Epsin-1 of Schizosaccharomyces pombe is an endocytic adaptor protein, and its ENTH domain was the target of this study. The binding site lay across several helices and their adjoining loops, a surface that mixes charged and polar side chains with hydrophobic patches. The binder was a 123-residue nanobody (VHH).

Target sequence: NFSKGYTDTQIKVRNATTNDSWGPSGTAMAEIAELTYDQNEMLEVMDIIDRRLNDKGKNWRHVFKSLSLLEYCLHNGSENVVRWAKDNIYIITTLREFVYVDDNGHDQGQNVRTKAKEITSLLEDEHALKEAR

Starting nanobody: QVQLQESGGGLVQPGGSLRLSCAASGFDFDEYLMYWVRQAPEKGLEWVSTINGASDQKYYKDSVKGRFTVSRDNAKNTLYLQMNSLKPEDAAQYYCAKLGGSPGSSSGGSFSRGQGTQVTVSS

Folding the sequences together gives this model.
């Protein structure tokens, strides 16, 4: 139950992006999206997302859930999230090549690659992004 | 405060090799994706390579695949780029970069990079 120096906002993002097989609730994502309207809180959210995207292949759920949370915030959060994502697009586009095959031979990296492709497409289509918001 | 310092550039003939290094400090190096980017005269920044903290995810721009190898030594807080079979089009100022901001920082959104190191390829 120990925060290890994380802020309350950073803890919320970590709790939304765990290795658990179940995803974060819509309520949890909505709370995080609301935090993005404050610039300092938004940067804390994005820092944890960035660190989760750094994870090992075996922790692909950290990566997948962080992309999913980013996608949610692109639709429901501050426009500053959109600017951050465009300024940092290489974080997302490189994950289109993410690879992880588990011990049973299942390609779990496919989940990450598909999400990265969807987010990249959303960011490259300014009209679609405006319509989605 | 994030600090990145690139070294290892120089003048090399086509087909030659160079190994770039990037010394990092001021952040928890192994927790972040690290990037190599480059900029040729009168051109914008061009992404070259990315590596994750565990080094089990490495990515390359298509034009450098098979010629460049990215690596890192987390114990030394150092990022490397081994560049082989260098071509004139590889000539550029090379930068290592950390994208995104520090926890709680207002400077996020853009990347942190060093001063760069010049790679020149001439016959």
């Amino acid at each position: 139950n120990f925060s290890k120096g994380y802020t309350d906002t950073q803890i919320k993002v970590r709790n939304a992006t765990t290795n658990d097989s179940w995803g974060p609730s819509g309520t949890a994502m909505a709370e995080i999206a609301e935090l993005t309207y404050d610039q300092n809180e938004m940067l804390e959210v994005m820092d944890i997302i960035d660190r989760r995207l750094n994870d090992k292949g075996k922790n692909w759920r950290h990566v997948f859930k962080s992309l999913s949370l980013l996608e949610y915030c692109l639709h429901n959060g501050s426009e500053n999230v959109v600017r951050w994502a465009k300024d940092n697009i290489y974080i997302i586009t490189t994950l289109r090549e993410f690879v992880y095959v588990d011990d049973n031979g299942h390609d779990q990296g496919q989940n990450v690659r598909t999400k990265a492709k969807e987010i990249t497409s959303l960011l490259e289509d300014e009209h679609a992004l405006k319509e989605a918001r | 405060q994030v600090q990145l310092q690139e070294s290892g550039g120089g003048l090399v003939q086509p087909g030659g090799s160079l190994r770039l290094s990037c010394a990092a400090s001021g952040f928890d190096f192994d927790e972040y994706l690290m990037y190599w980017v480059r900029q040729a005269p009168e051109k914008g920044l061009e992404w070259v390579s990315t590596i994750n903290g565990a080094s089990d995810q490495k990515y390359y721009k298509d034009s450098v695949k098979g010629r460049f190898t990215v690596s890192r030594d987390n114990a030394k807080n150092t990022l490397y780029l081994q560049m082989n079979s260098l071509k004139p089009e590889d000539a550029a100022q090379y930068y290592c970069a950390k994208l995104g901001g520090s926890p709680g920082s207002s400077s996020g959104g853009s990347f942190s990079r060093g001063q760069g190191t010049q790679v020149t390829v001439s016959s």

Nothing was measured in the laboratory: every structure and every outcome came from computational prediction. Residues are numbered sequentially along each chain, without an antibody numbering scheme. All changes were made in the binder, and each candidate was built on and compared with the running best, initially the starting nanobody.

## Candidate 1: Asn52Tyr

The Asn52Tyr variant, set against the running best, was predicted to be a far weaker binder. In CDR2, Asn52 had hydrogen-bonded to the backbone of target Asp55. The variant could not be placed reliably on the target, perhaps because an aromatic ring was too large to replace the short amide beside this loop.

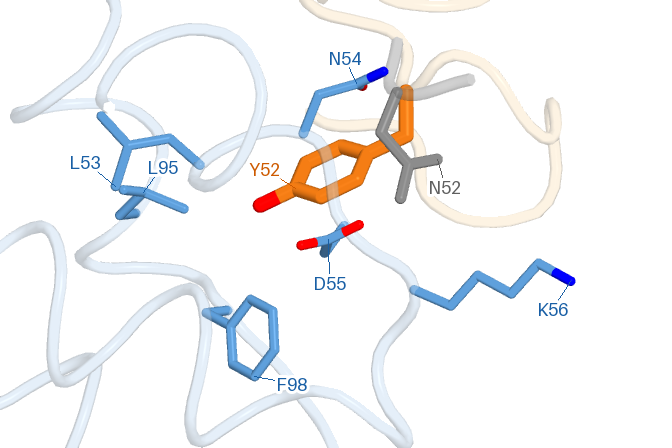
Asn52Tyr near target Asn54, Asp55 and Lys56, with the old side chain in gray, the new one in orange and target residues in blue. In every panel, a dashed line is a polar contact in that particular model; the description keeps to bonds found in a majority of the models.

## Candidate 2: Ser102Phe

All told, the Ser102Phe variant was predicted to bind more weakly. Ser102 in CDR3 had no stable partner, whereas phenylalanine lay against the hydrophobic target residues Met42, Leu43, Met46 and Trp84. However, the nanobody shifted, and its Tyr32 lost hydrogen bonds to target Asp47 and Arg51, which may have outweighed the new packing.

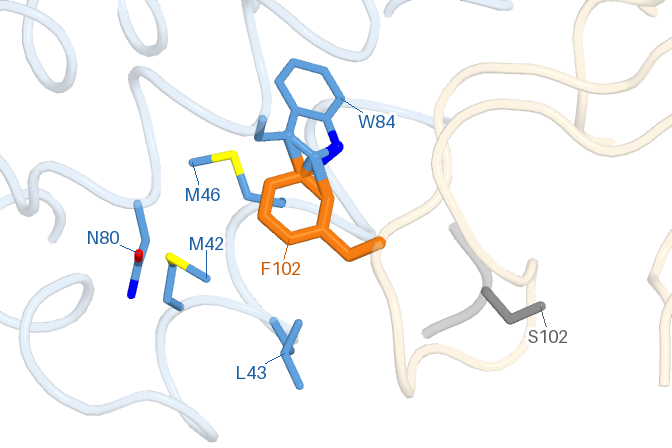
Ser102Phe with target Met42, Leu43, Met46 and Trp84, the old binder superimposed on the new pose.

## Candidate 3: Asp56Thr + Gly101Lys

Owing to Asp56Thr + Gly101Lys, the modelled complex weakened greatly. Asp56 in CDR2 had rested against target Lys56 and hydrogen-bonded to the backbone of target Gly57, while Gly101 in CDR3 had made no lasting contact. No reliable binding arrangement emerged, and the effects of the two changes could not be separated.

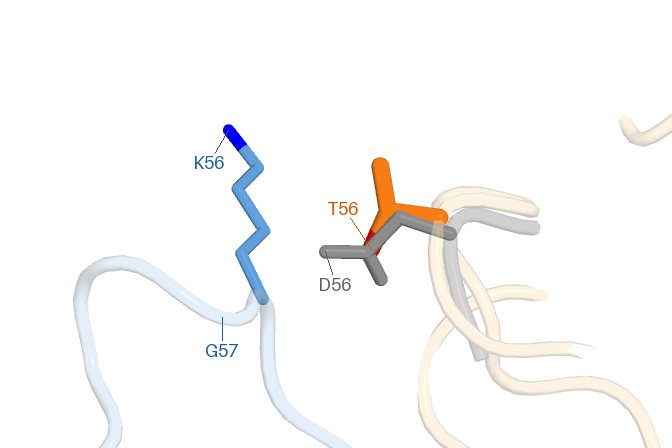
Asp56Thr beside target Lys56 and Gly57.

## Candidate 4: Tyr32Leu + Gly53Ser

In essence, Tyr32Leu + Gly53Ser pushed predicted binding downward. Tyr32 in CDR1 had hydrogen-bonded to target Asp47 and Arg51 and packed against Asp50 and Arg51. Leucine, with neither ring nor hydroxyl, only grazed this charged surface. In CDR2, Ser53 kept the backbone hydrogen bond to target Asn54 and also bonded through its side chain, but binder Asp30 lost its bond to that residue.

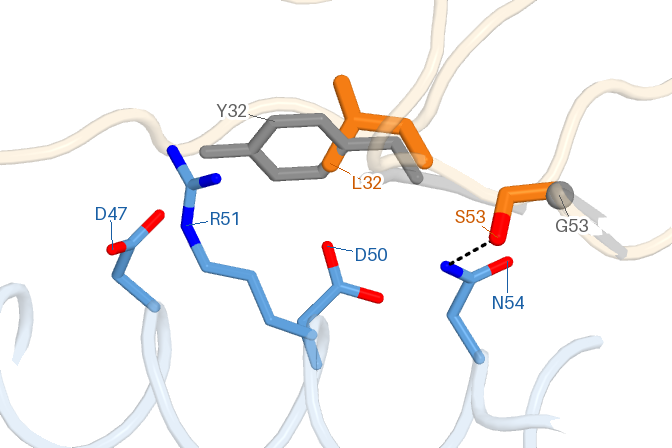
Tyr32Leu + Gly53Ser with target Asp47, Asp50, Arg51 and Asn54.

## Candidate 5: Gly108Met

The Gly108Met variant, set against the running best, was a roughly equivalent binder in the prediction and was not retained. Gly108 in CDR3 had only brushed target Leu43, while methionine packed against target Met42, Leu43 and Trp84. The loss of hydrogen bonds from binder Asp30 and Tyr32 may have cancelled that gain.

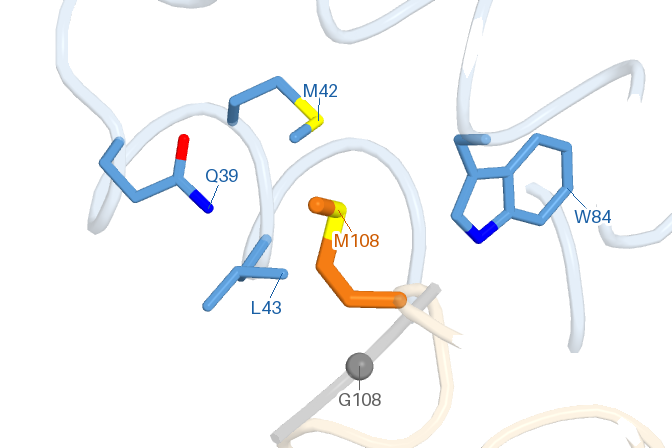
Gly108Met with target Gln39, Met42, Leu43 and Trp84.

## Candidate 6: Ala54Gln

Overall, the Ala54Gln variant was computed to bind more weakly. Both side chains at this CDR2 position lay against target Lys56. Elsewhere, a salt bridge formed between binder Glu31 and target Lys4, while that between binder Lys65 and target Glu97 disappeared. These contacts did not clearly explain the decline.

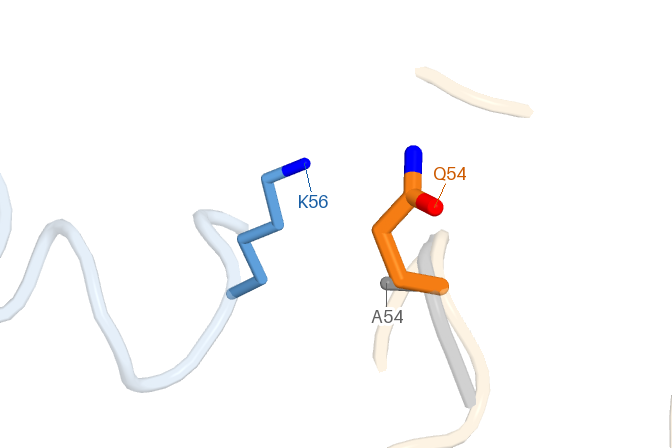
Ala54Gln beside target Lys56.

## Candidate 7: Asn52Tyr + Gln57Met

With Asn52Tyr + Gln57Met, the predicted complex weakened severely and had no dependable geometry. These CDR2 residues had hydrogen-bonded to the target backbone at Asp55 and Val99, respectively, and Gln57 had also packed against target Phe98. Since Asn52Tyr alone had been very damaging, little could be inferred about the methionine.

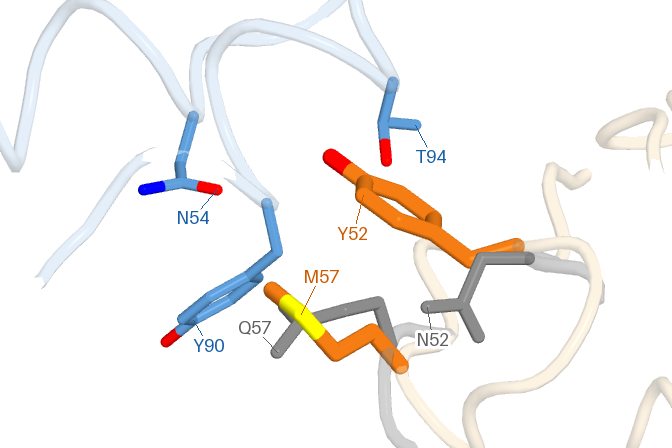
Asn52Tyr + Gln57Met with target Asn54, Tyr90 and Thr94, the old binder overlaid on the new pose.

## Candidate 8: Ser102Gly

Ser102Gly pushed predicted binding upward, and this candidate became the running best. Neither residue at this CDR3 position contacted the target consistently, and the salt bridge from binder Lys65 to target Glu97 was lost, so the contacts offered no explanation. Glycine may have allowed a loop conformation less accessible to serine or phenylalanine.

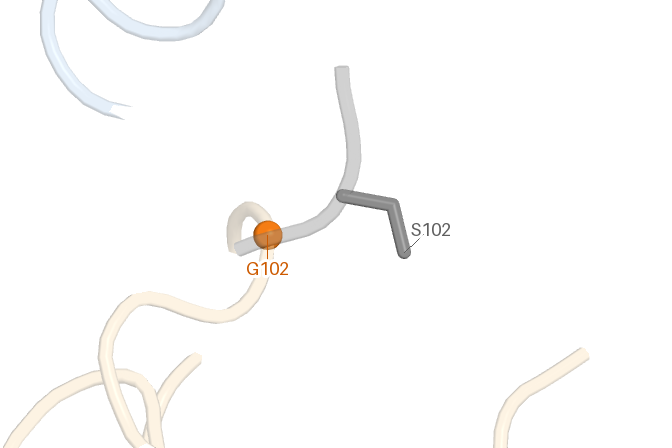
Ser102Gly, with the old binder superimposed on the new pose and no target residue near enough to draw.

## Candidate 9: Ser110Trp

Compared with the new running best, the Ser110Trp variant was a weaker predicted binder. Ser110 in CDR3 had lacked a steady partner. Tryptophan packed against target Met42, Leu43, Trp84 and Asp87 and hydrogen-bonded to Asp87, while binder Asp56 lost its packing with target Lys56. The mostly enlarged interface did not account for the result, although accommodating the bulky ring may have carried a cost.

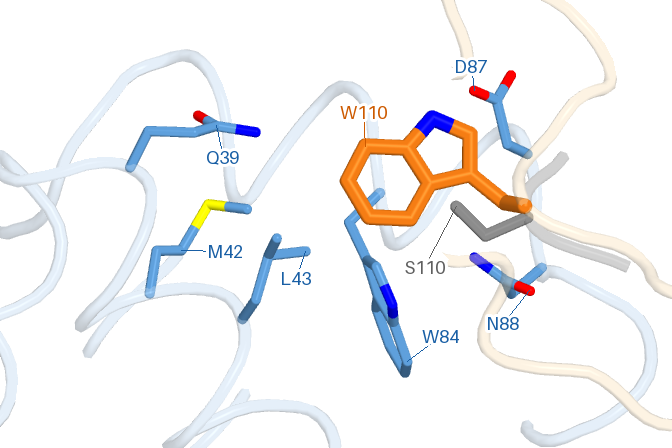
Ser110Trp with target Met42, Leu43, Trp84 and Asp87.

## Candidate 10: Glu31Leu + Tyr32Gln

All told, the Glu31Leu + Tyr32Gln variant was expected to bind far more weakly. In CDR1, Glu31 had formed a salt bridge with target Arg51, and Tyr32 had hydrogen-bonded to target Asp47 and Arg51. The variant had no convincing placement. Removing the charge and the aromatic ring together probably spoiled the match to this charged helix.

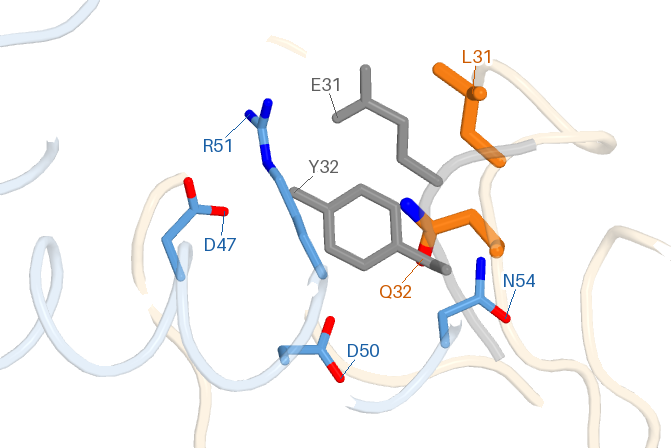
Glu31Leu + Tyr32Gln with target Asp47, Asp50, Arg51 and Asn54.

## Candidate 11: Leu99Phe + Pro103Leu

Owing to Leu99Phe + Pro103Leu, both in CDR3, the modelled complex weakened. Leu99 had packed against target Ile91, and phenylalanine extended this to Asn88 and Tyr90. Leu103 reached target Thr7 and Gln10, where proline had held no stable contact. Binder Glu31 lost its packing against target Arg51, but the decline could not be assigned to either change.

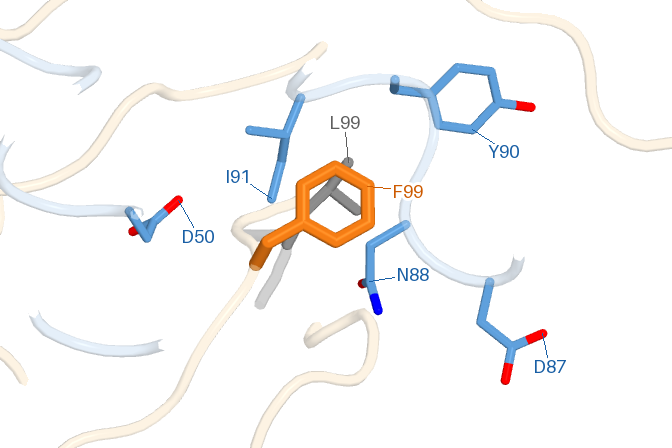
Leu99Phe with target Asp50, Asn88, Tyr90 and Ile91.

## Candidate 12: Gly53Ser

On its own, Gly53Ser drove predicted binding downward. Serine again added a side-chain hydrogen bond to target Asn54, and binder Asp30 again lost its backbone bond there. Binder Glu31 and Tyr32 also lost packing against target Arg51 and Asp50, respectively. Even a small side chain here appeared to disturb the neighbouring CDR1.

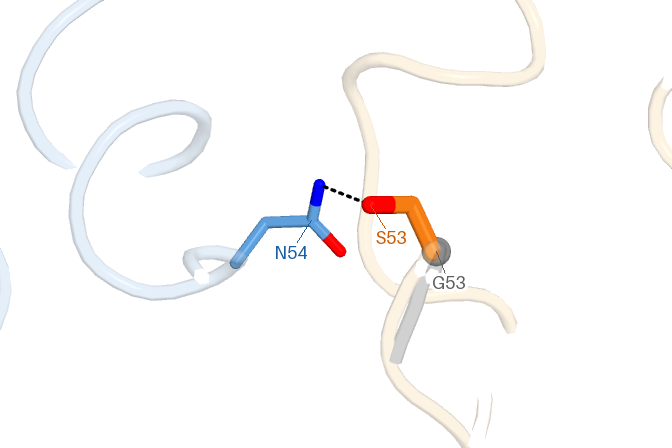
Gly53Ser beside target Asn54.

## Candidate 13: Glu31Trp + Gly109Lys

The Glu31Trp + Gly109Lys variant, set against the running best, was computed to be a much weaker binder. Tryptophan preserved the packing against target Arg51 and the backbone bond to target Asn54, but could not form the salt bridge. In CDR3, Gly109 had lightly touched target Asp87 and Asn88, and lysine found no lasting partner. Either the lost charge pairing or the lost glycine could have contributed.

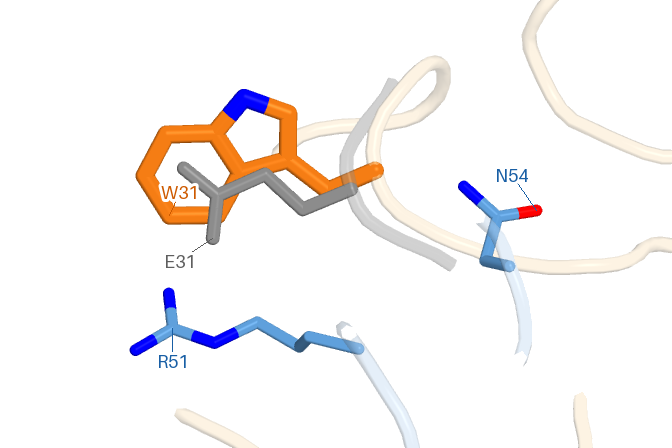
Glu31Trp with target Arg51 and Asn54.

## Candidate 14: Leu99Ser

Overall, the Leu99Ser variant was predicted to bind more strongly, and the change was carried forward alongside Ser102Gly. Serine maintained the leucine's contact with target Ile91 and added a hydrogen bond to target Asp50. A small hydroxyl side chain seemed to suit this boundary between hydrophobic and acidic surface. Binder Thr50 also engaged target Thr94, while framework Trp47 lost that contact.

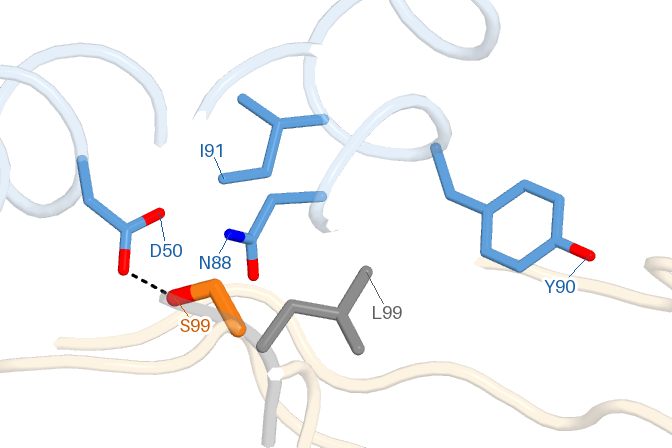
Leu99Ser with target Asp50, Asn88, Tyr90 and Ile91.

## Candidate 15: Asp56Gln

With Asp56Gln, the modelled complex remained about as strong as before, and the running best was unchanged. Glutamine still lay against target Lys56 but lost the hydrogen bond to the backbone of target Gly57. Neither that bond nor the negative charge appeared essential, although contacts gained elsewhere may have compensated.

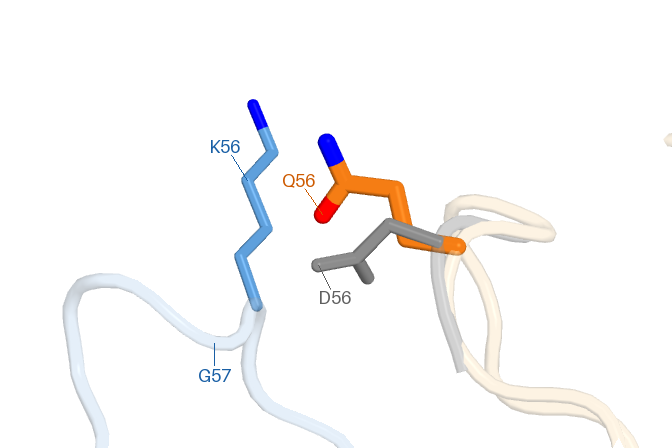
Asp56Gln beside target Lys56 and Gly57.

## Candidate 16: Phe111His

Phe111His nudged predicted binding slightly upward and was retained. Phe111 in CDR3 had packed against target Asn88 and Tyr90, whereas histidine hydrogen-bonded to the backbone of target Asp87. The backbone of binder Gly100 also gained a bond to target Trp84. A polar ring may have suited this part of the helix marginally better.

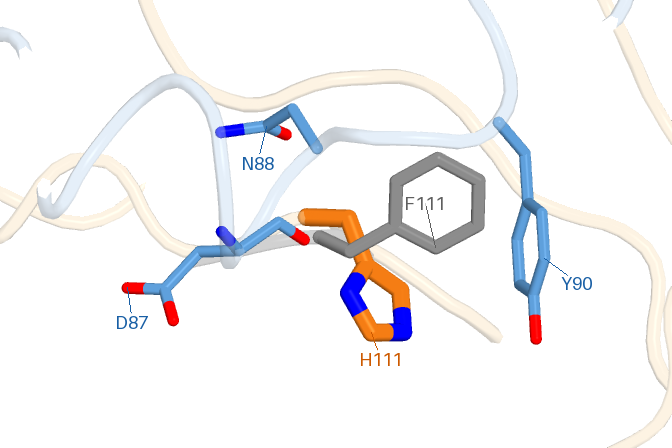
Phe111His with target Asp87, Asn88 and Tyr90.

## Candidate 17: Ser105Asp + Ser110Pro

The Ser105Asp + Ser110Pro variant was a stronger predicted binder than the running best and replaced it. Ser105 had made no consistent contact, and aspartate only grazed target Leu43. Ser110 had by now been brushing target Asp87 and Asn88, whereas proline packed against target Tyr90. New backbone hydrogen bonds joined binder Gly100 to target Asp50, and binder Gly101 to target Trp84 and Asn88. Proline may have helped to order CDR3, but neither change was tested alone.

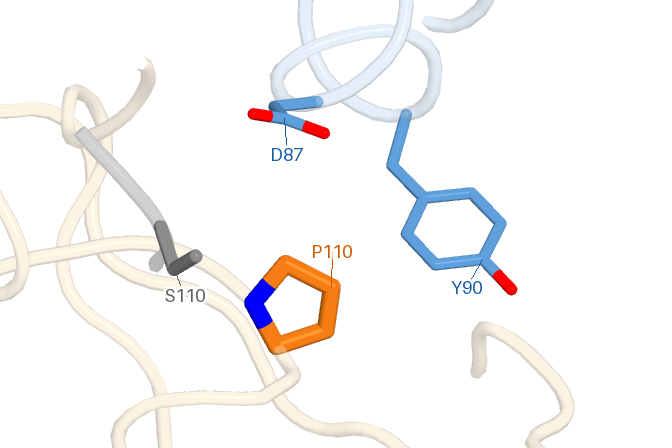
Ser110Pro with target Asp87 and Tyr90, the old binder overlaid on the new pose.

## Candidate 18: Leu33Asn

All told, the Leu33Asn variant was predicted to bind far more weakly. Leu33 in CDR1 had packed against target Leu53, Asn54 and Ile91. Asparagine kept the packing and backbone hydrogen bond with Asn54 but lost the hydrophobic partners, suggesting that a polar side chain of similar size could not substitute.

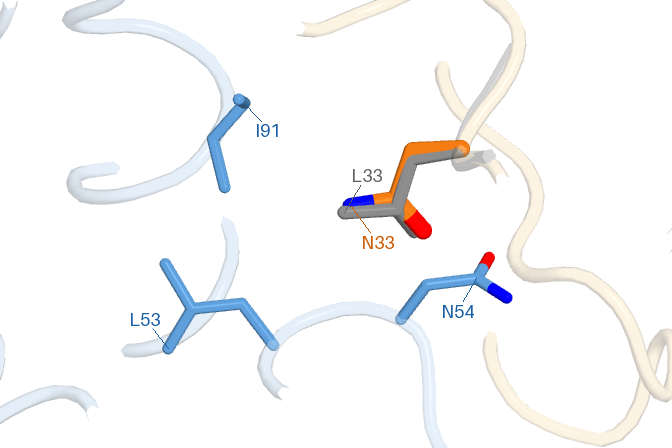
Leu33Asn with target Leu53, Asn54 and Ile91.

## Candidate 19: Leu33Phe

Owing to Leu33Phe, the modelled complex weakened greatly. Phenylalanine retained the leucine's partners, but binder Tyr35, Val37 and Tyr59 lost packing against target Ile91, Tyr90 and Phe98, respectively. The larger ring may have wedged the surfaces apart, which would mean that shape mattered here as well as hydrophobicity.

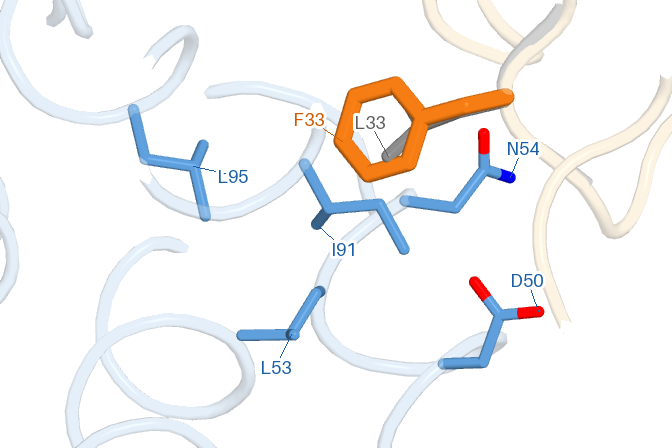
Leu33Phe with target Leu53, Asn54, Ile91 and Leu95.

## The resulting design and the target's preferences

The best design overall was candidate 17, which carried Leu99Ser + Ser102Gly + Ser105Asp + Ser110Pro + Phe111His, all in CDR3. It was predicted to bind far more strongly than the starting nanobody, and its interface was modelled with confidence.

Final nanobody: QVQLQESGGGLVQPGGSLRLSCAASGFDFDEYLMYWVRQAPEKGLEWVSTINGASDQKYYKDSVKGRFTVSRDNAKNTLYLQMNSLKPEDAAQYYCAKSGGGPGDSSGGPHSRGQGTQVTVSS

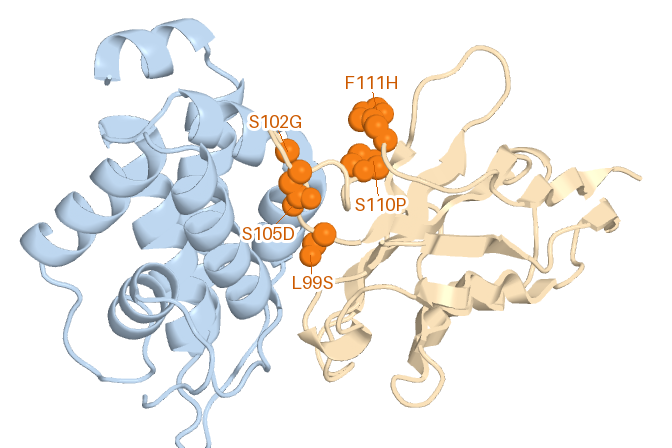
The whole final complex, with the target in pale blue, the binder in pale orange and the side chains that differ from the start as orange spheres.

The predictions favoured preserving the CDR1 and CDR2 arrangement around target Asn54, which was held by the backbones of binder Asp30, Leu33 and Gly53. Single changes supported a medium-sized aliphatic residue at binder position 33, a short amide at 52, glycine at 53 and a small side chain at 54, while position 56 tolerated glutamine. Acidic Glu31 and aromatic Tyr32 also appeared preferable opposite the target's charged helix, although that evidence came from paired changes and the Glu31 salt bridge was absent from the final model. Binder Tyr35, Val37, Trp47, Thr50, Gln57 and Tyr59 covered the target surface from Tyr90 to Val99, but none was varied alone.

In CDR3, the predictions favoured a small hydrogen-bond donor at position 99 facing target Asp50, glycine at 102, aspartate at 105 together with proline at 110, and, slightly, histidine at 111. With these in place, the loop's backbone bonded to target Gln39, Asp50, Trp84 and Asn88. The predictions disfavoured added bulk at binder positions 33 and 52 to 54, as well as a polar amide at 33. They also gave no reward to large hydrophobic CDR3 side chains reaching target Met42, Leu43 and Trp84, whose extra packing was accompanied each time by lost contacts in CDR1 or CDR2.